# Shaping an antibody Fv against bacterial sulfite oxidase

The starting design is an antibody Fv with no reliably modelled position on its target, a bacterial sulfite oxidase (possibly a single domain of it). All structures and outcomes here come from prediction, and none is measured.

Target sequence: MALYFVEHRHSPDTCPARDPRMGAMLLQHLSPANAEQHGVKIQGEAVLDGQHTLVMIVEAQDAEAVKRFMQPFEQAGSVEVTAANHCETVVERGGC

Starting design: VH: QVQLQESGPGLVKPSETLSLTCTVSGFSEDYLGDHWVRQAPGKGLEWLGVISYNGNTHYNTPFTSRLTISVDTSKNQFSLKLSSVTAADTAVYYCARELPSYLDHWGQGTLVTVSS VL: EIVLTQSPDFQSVTPKEKVTITCRASQSYFDIVHWYQQKPDQSPKLLIKHTSELVSGIPSRFSGSGSGTDFTLTINSLEAEDAATYYCQQPGFFSSTFGQGTKLEIK

In silico complex, binder last:
Amino acid sequence: MALYFVEHRHSPDTCPARDPRMGAMLLQHLSPANAEQHGVKIQGEAVLDGQHTLVMIVEAQDAEAVKRFMQPFEQAGSVEVTAANHCETVVERGGC
Amino acid sequence: QVQLQESGPGLVKPSETLSLTCTVSGFSEDYLGDHWVRQAPGKGLEWLGVISYNGNTHYNTPFTSRLTISVDTSKNQFSLKLSSVTAADTAVYYCARELPSYLDHWGQGTLVTVSS
Amino acid sequence: EIVLTQSPDFQSVTPKEKVTITCRASQSYFDIVHWYQQKPDQSPKLLIKHTSELVSGIPSRFSGSGSGTDFTLTINSLEAEDAATYYCQQPGFFSSTFGQGTKLEIK
């Protein structure tokens, strides 16, 4: 299990929240039960106000599991997955 | 029970505008949008576009410059206009109603022929 | 652009046989595919919604499965009235896509 930071950015024109058809599917996909089926544990998620950006901190086996889980969001914009660590781990090893 | 019925001219001249209306009777508590789908003779289904219940429209990419979908809520109707038609636009045109992501109710279809 | 590719394009089948139709999407959309049946000169009819949910009134010989980009429609014991063209459909945020269709004929 490794930690990842996930960032999905979209334009105002492609915002999934504007259309109720899309919002329902989005919320179901991000549910804890569905994420677990994809091997992903969501530690936290938020939409950055006014920036059309979903951010998440997730645990998964590898980055490919996270990328597969987030693949549907690529229809609306970009997805970036960055390897991360808890602050305690970074301090213990003496570096970023 | 929800019923959909397409209506409009069966023959349209090249370069003119194809115009169809779908009349909806009955009530759908959970509907999310209304769609147009067409099928050229001997070919498969081709999605044209949707109008969501809040008025937002989305069109299939090849049609974005020619297609308009609109709604008249006072008549329980939604409409298709496809401009600058050619013989390639000859097809059976279906209207369909979306319940959460699937197309549950379909009209019977209407053949539109584009010919001089 | 999303593309749904069905396999096979055409199949001639014997009654009582098991038939499997596949649909592969170029991108995943929440593990969701819907299946429709279309008989000659008729409108499409919904068979399976949300990948595996059998629509009320559809015979239990029909079933659906799949996830990600790979989906399957199965007819466990084909009957003569099942001769038709079958389409998969994937909804999207701003679009919807149908597969090219699979025509089943009875031998």

Binder residues carry H: for the heavy chain or L: for the light, and target residues have no prefix. Numbering is sequential along each chain. Each variant is built on, and compared with, the best design so far, called the parent.

## The heavy-chain loops

What does H:E98F do, trading a CDR-H3 glutamate with no assignable contacts for an aromatic ring?

Prediction: The variant ranks lower and is dropped. It too lacks a dependable placement, so contacts cannot explain the loss.

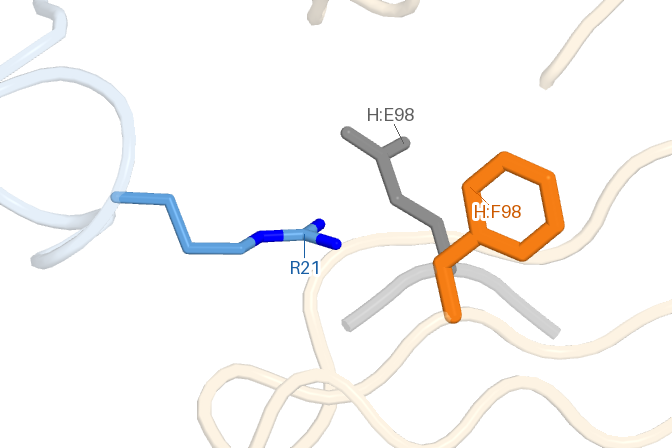
H:E98F near target R21, with the old binder laid onto the new pose, the old side chain gray, the new one orange and the target blue. In every panel, a dashed line is a polar contact in that particular model; the description keeps to bonds found in a majority of the models.

The partners of H:Y53 in CDR-H2 are equally unknown. What if H:Y53S shrinks it?

Prediction: A gain, and this becomes the parent. The Fv now takes a defined position, with the serine grazing P20. The bulky tyrosine may have obstructed this approach.

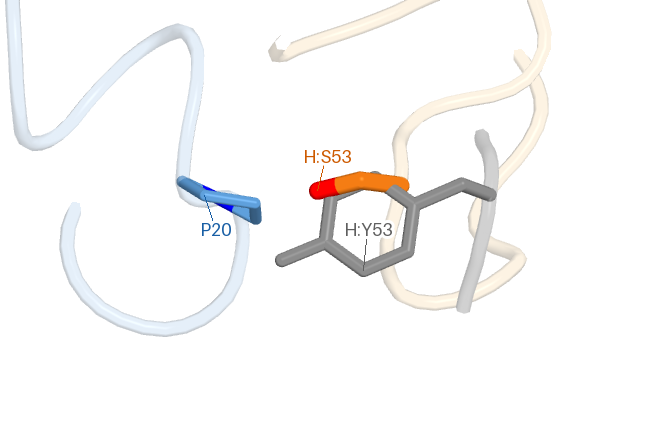
H:Y53S beside target P20.

H:L32 in CDR-H1 rests against P20 and R21. How does the larger side chain of H:L32W fare?

Prediction: The effect is negative, and leucine stays. The Fv can no longer be placed reliably, which suggests too little room for tryptophan.

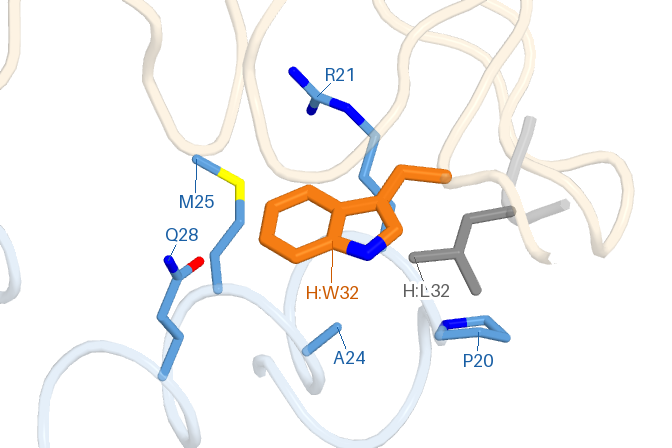
H:L32W with target P20, R21, A24 and M25.

## Around target R21

L:G92 in CDR-L3 only brushes R21 and Q75. What happens when L:G92M gives it a side chain?

Prediction: The variant ranks higher and is carried forward. Methionine itself only skims R21 and M25, but its neighbours shift. L:Y29 now meets P72 and L:F93 meets M25, while H:S101 and L:I32 leave M25 and L:F30 leaves F73. The benefit may lie in this resettling of the loops.

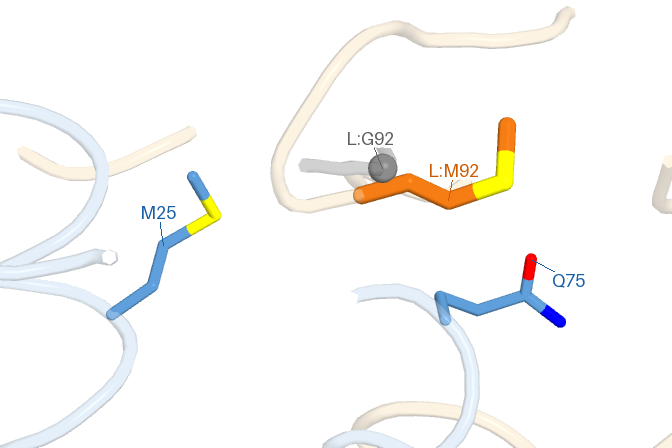
L:G92M with target M25 and Q75.

H:G33 in CDR-H1 also makes faint contact with R21. What follows from H:G33W?

Prediction: A large loss, so glycine remains. The model no longer settles on a binding position, probably because the indole ring crowds the space around R21.

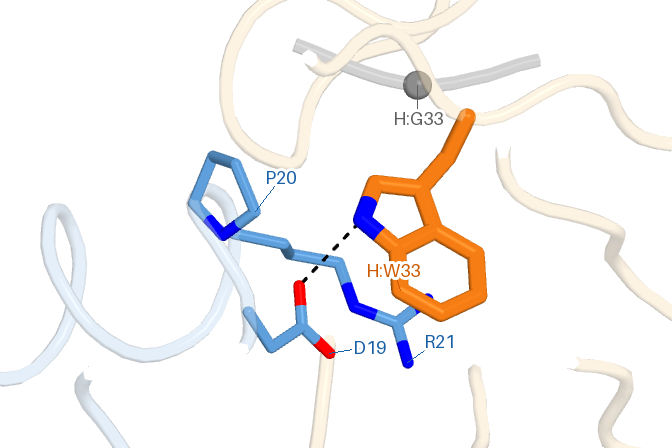
H:G33W with target D19, P20 and R21.

H:H35, in the same loop, just reaches R21. Does H:H35N change anything?

Prediction: The ranking is about level, and the parent stands. Asparagine has no lasting target contact, while H:S101 regains M25 and L:F93 loses A76. The histidine's light touch seems to matter little.

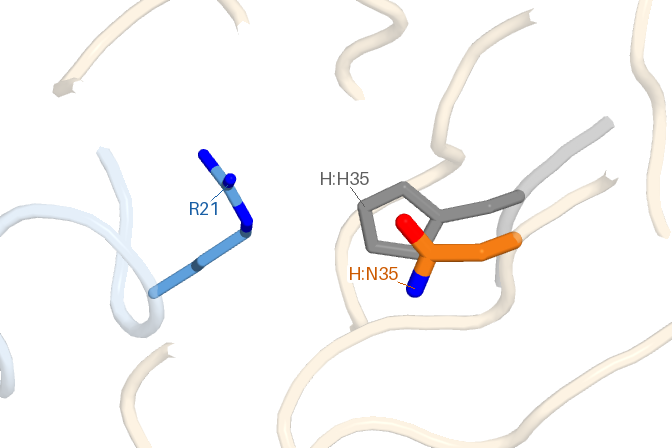
H:H35N near target R21.

## The surface around target M22 and M25

L:F30 in CDR-L1 lies against M25, H29 and P72. How does the smaller, more polar L:F30T compare?

Prediction: It ranks lower and is set aside. Threonine keeps H29 and P72 but loses M25, suggesting that the broad phenyl ring fits this patch better.

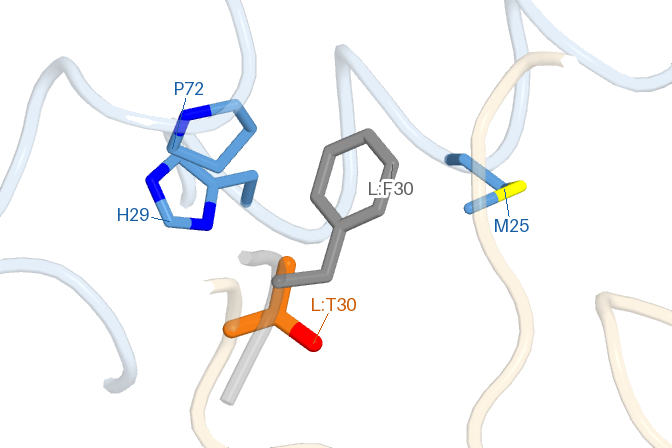
L:F30T with target M25, H29 and P72.

L:F93 in CDR-L3 nestles among P16, M22, M25, L26 and A76. What does L:F93W do there?

Prediction: The effect is positive, making this the parent. Tryptophan keeps those partners, adds F73 and Q75, and hydrogen-bonds to the M22 backbone, while its own backbone bonds to Q75. Elsewhere, H:S101 picks up M25 and H:H58 loses M22. The indole probably fills this largely hydrophobic site more fully, and it offers an NH donor that the phenyl ring lacks.

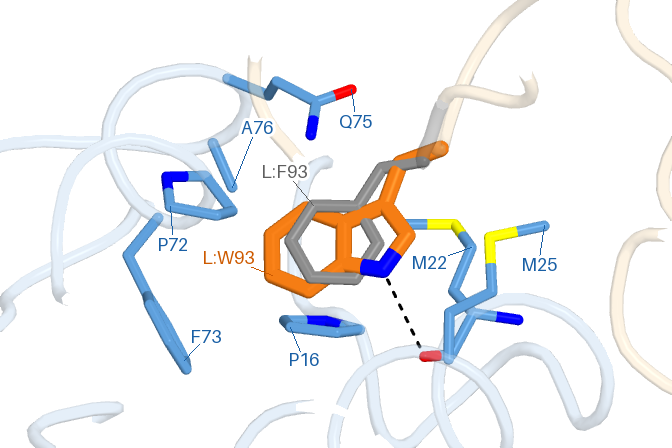
L:F93W among target P16, M22, M25, F73, Q75 and A76.

In CDR-H2, H:S52 hydrogen-bonds to D19 and leans on R21, and H:N56 grazes R18 and D19. L:F30 still covers M25, H29 and P72. What comes of H:S52W + H:N56R + L:F30Q?

Prediction: A large loss, with no trustworthy placement, and none is kept. Crowding near D19 or removal of the phenyl ring could contribute, but the effects cannot be separated.

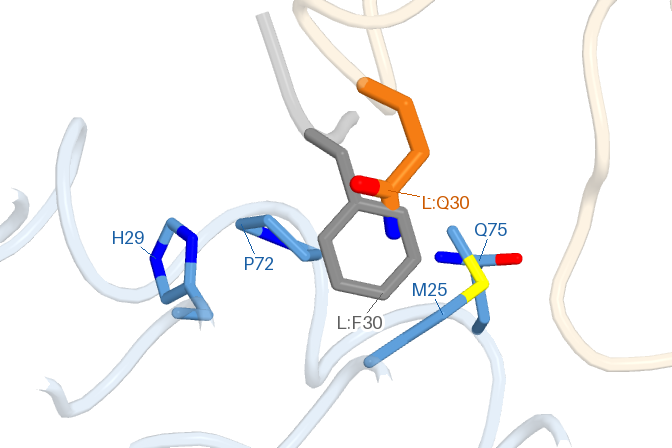
L:F30Q with target M25, H29, P72 and Q75.

L:F94 in CDR-L3 contacts T14, M22 and Q75. What is the effect of L:F94L, which is hydrophobic but has no ring?

Prediction: The variant ranks below the parent and is discarded. Leucine holds only M22. L:W93 also loses M25 and its bond to the M22 backbone, and L:Y29 loses Q71. The ring may both reach across the target and brace the adjacent tryptophan.

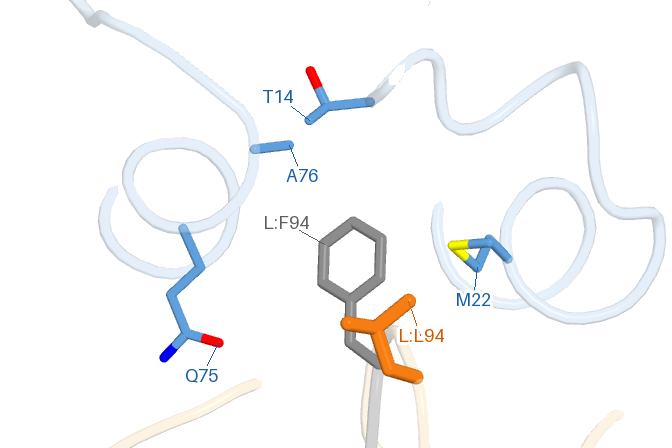
L:F94L with target T14, M22, Q75 and A76.

## CDR-H3 and the light-chain loops

In CDR-H3, H:S101 touches M25, while H:D104 has no consistent target partner. Neither does L:I32 in CDR-L1. How does H:S101G + H:D104G + L:I32K turn out?

Prediction: A gain, and all three enter the parent. L:K32 hydrogen-bonds to N34 and Q37, H:G101 only brushes M25, and H:G104 still has no regular partner. L:W93 adds a backbone hydrogen bond to R21, while L:Y29 leaves Q71. Lysine's long reach and amino group plausibly suit these polar target residues, though no single substitution can be credited.

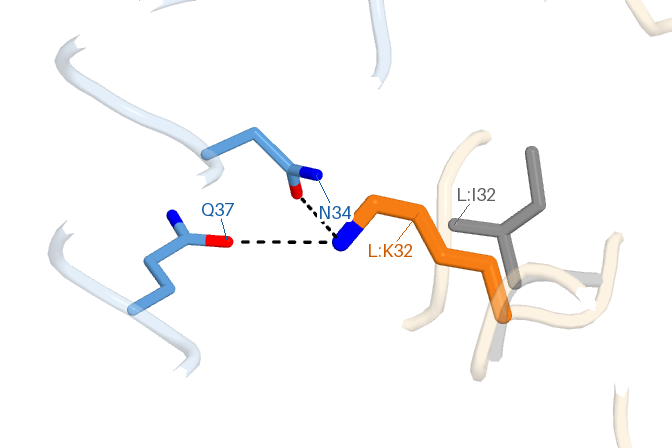
L:I32K with target N34 and Q37.

L:F94 now spans T14, M22, Q75 and A76. What does a lysine do here, in L:F94K?

Prediction: The effect is negative, so phenylalanine stays. Lysine retains only M22, L:W93 loses its hydrogen bonds to M22 and Q75, and L:Y29 slips off P72. As with leucine, removing the ring appears to unsettle the neighbouring tryptophan.

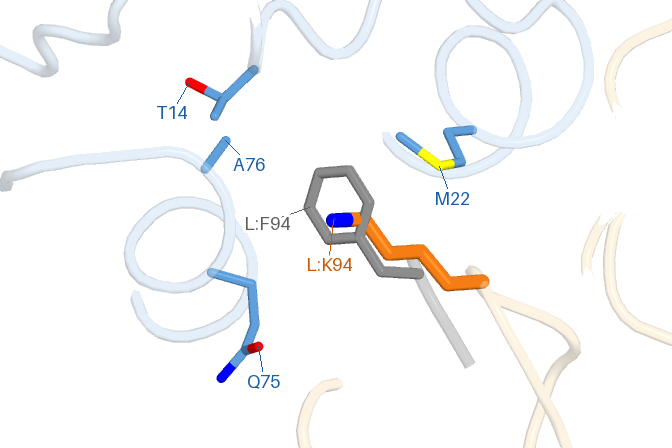
L:F94K with target T14, M22, Q75 and A76.

## CDR-L1 and CDR-H2

What if L:F30G removes the side chain that lies on M25, H29 and P72?

Prediction: The variant ranks far lower and is dropped. Glycine scarcely reaches P72. L:W93 loses its bond to the M22 backbone and L:F94 loses A76, although H:H58 regains M22. The vacated space probably disturbs the packing of CDR-L3 as well.

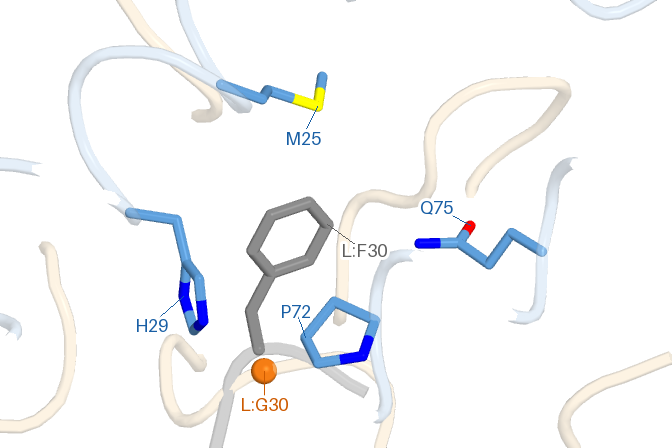
L:F30G with target M25, H29, P72 and Q75.

How does L:F30L fare, offering an aliphatic side chain to the same M25, H29 and P72?

Prediction: A large loss, leaving the parent unchanged. Leucine keeps all those partners, while L:K32 loses its bond to N34 and H:H58 regains M22. A flat aromatic shape may matter, but the contacts do not explain why leucine costs more than threonine does in an earlier parent.

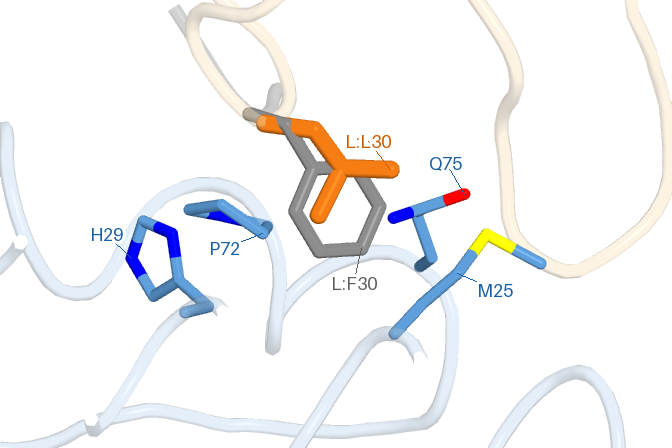
L:F30L with target M25, H29, P72 and Q75.

H:S52 bonds to D19 and touches R21, L:S28 in CDR-L1 skims Q71, and L:F30 covers M25, H29 and P72. What does H:S52D + L:S28G + L:F30I bring?

Prediction: The effect is strongly negative, the Fv loses its defined position, and none is adopted. Aspartate may repel D19 and isoleucine may fit poorly in place of the ring, but neither cause is isolated.

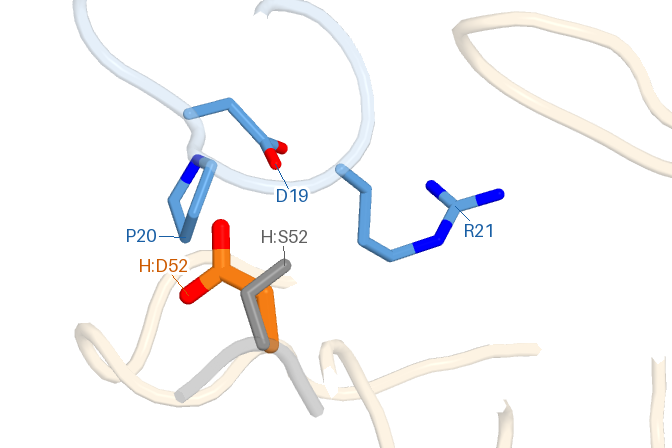
H:S52D with target D19, P20 and R21.

## The interface as a whole

The best design carries H:Y53S + H:S101G + H:D104G + L:I32K + L:G92M + L:F93W. It ranks far above the start, and its interface is predicted with moderate confidence.

Final design: VH: QVQLQESGPGLVKPSETLSLTCTVSGFSEDYLGDHWVRQAPGKGLEWLGVISSNGNTHYNTPFTSRLTISVDTSKNQFSLKLSSVTAADTAVYYCARELPGYLGHWGQGTLVTVSS VL: EIVLTQSPDFQSVTPKEKVTITCRASQSYFDKVHWYQQKPDQSPKLLIKHTSELVSGIPSRFSGSGSGTDFTLTINSLEAEDAATYYCQQPMWFSSTFGQGTKLEIK

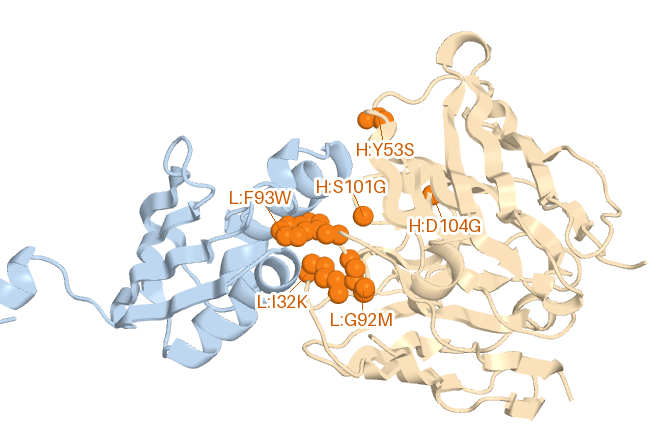
The final complex, with the target pale blue, the binder pale orange and side chains that differ from the start as orange spheres.

The predictions favor light-chain aromatics on this mostly helical site. Tryptophan at L:93 sits among P16, M22, M25, L26 and F73 and bonds to the target backbone. Phenylalanine is preferred at L:30, over M25, H29 and P72, and at L:94, over T14, M22, Q75 and A76. L:Y29 adds packing on P72 and Q75, and methionine at L:92 seems to help indirectly.

Polar partners flank this core in the model. L:D31 bonds to H38, and L:K32 to N34 and Q37. On the heavy chain, H:S52 and H:H58 bond to D19, H:N54 bonds to the R18 backbone, and the acidic H:E98 forms a salt bridge with R21, against which H:L32 and H:V50 also pack.

The predictions favor keeping H:33 and H:53 small and H:32 moderate in size. They disfavor tryptophan at H:32 or H:33, phenylalanine at H:98, and loss of the ring at L:30 or L:94, even to a hydrophobic leucine.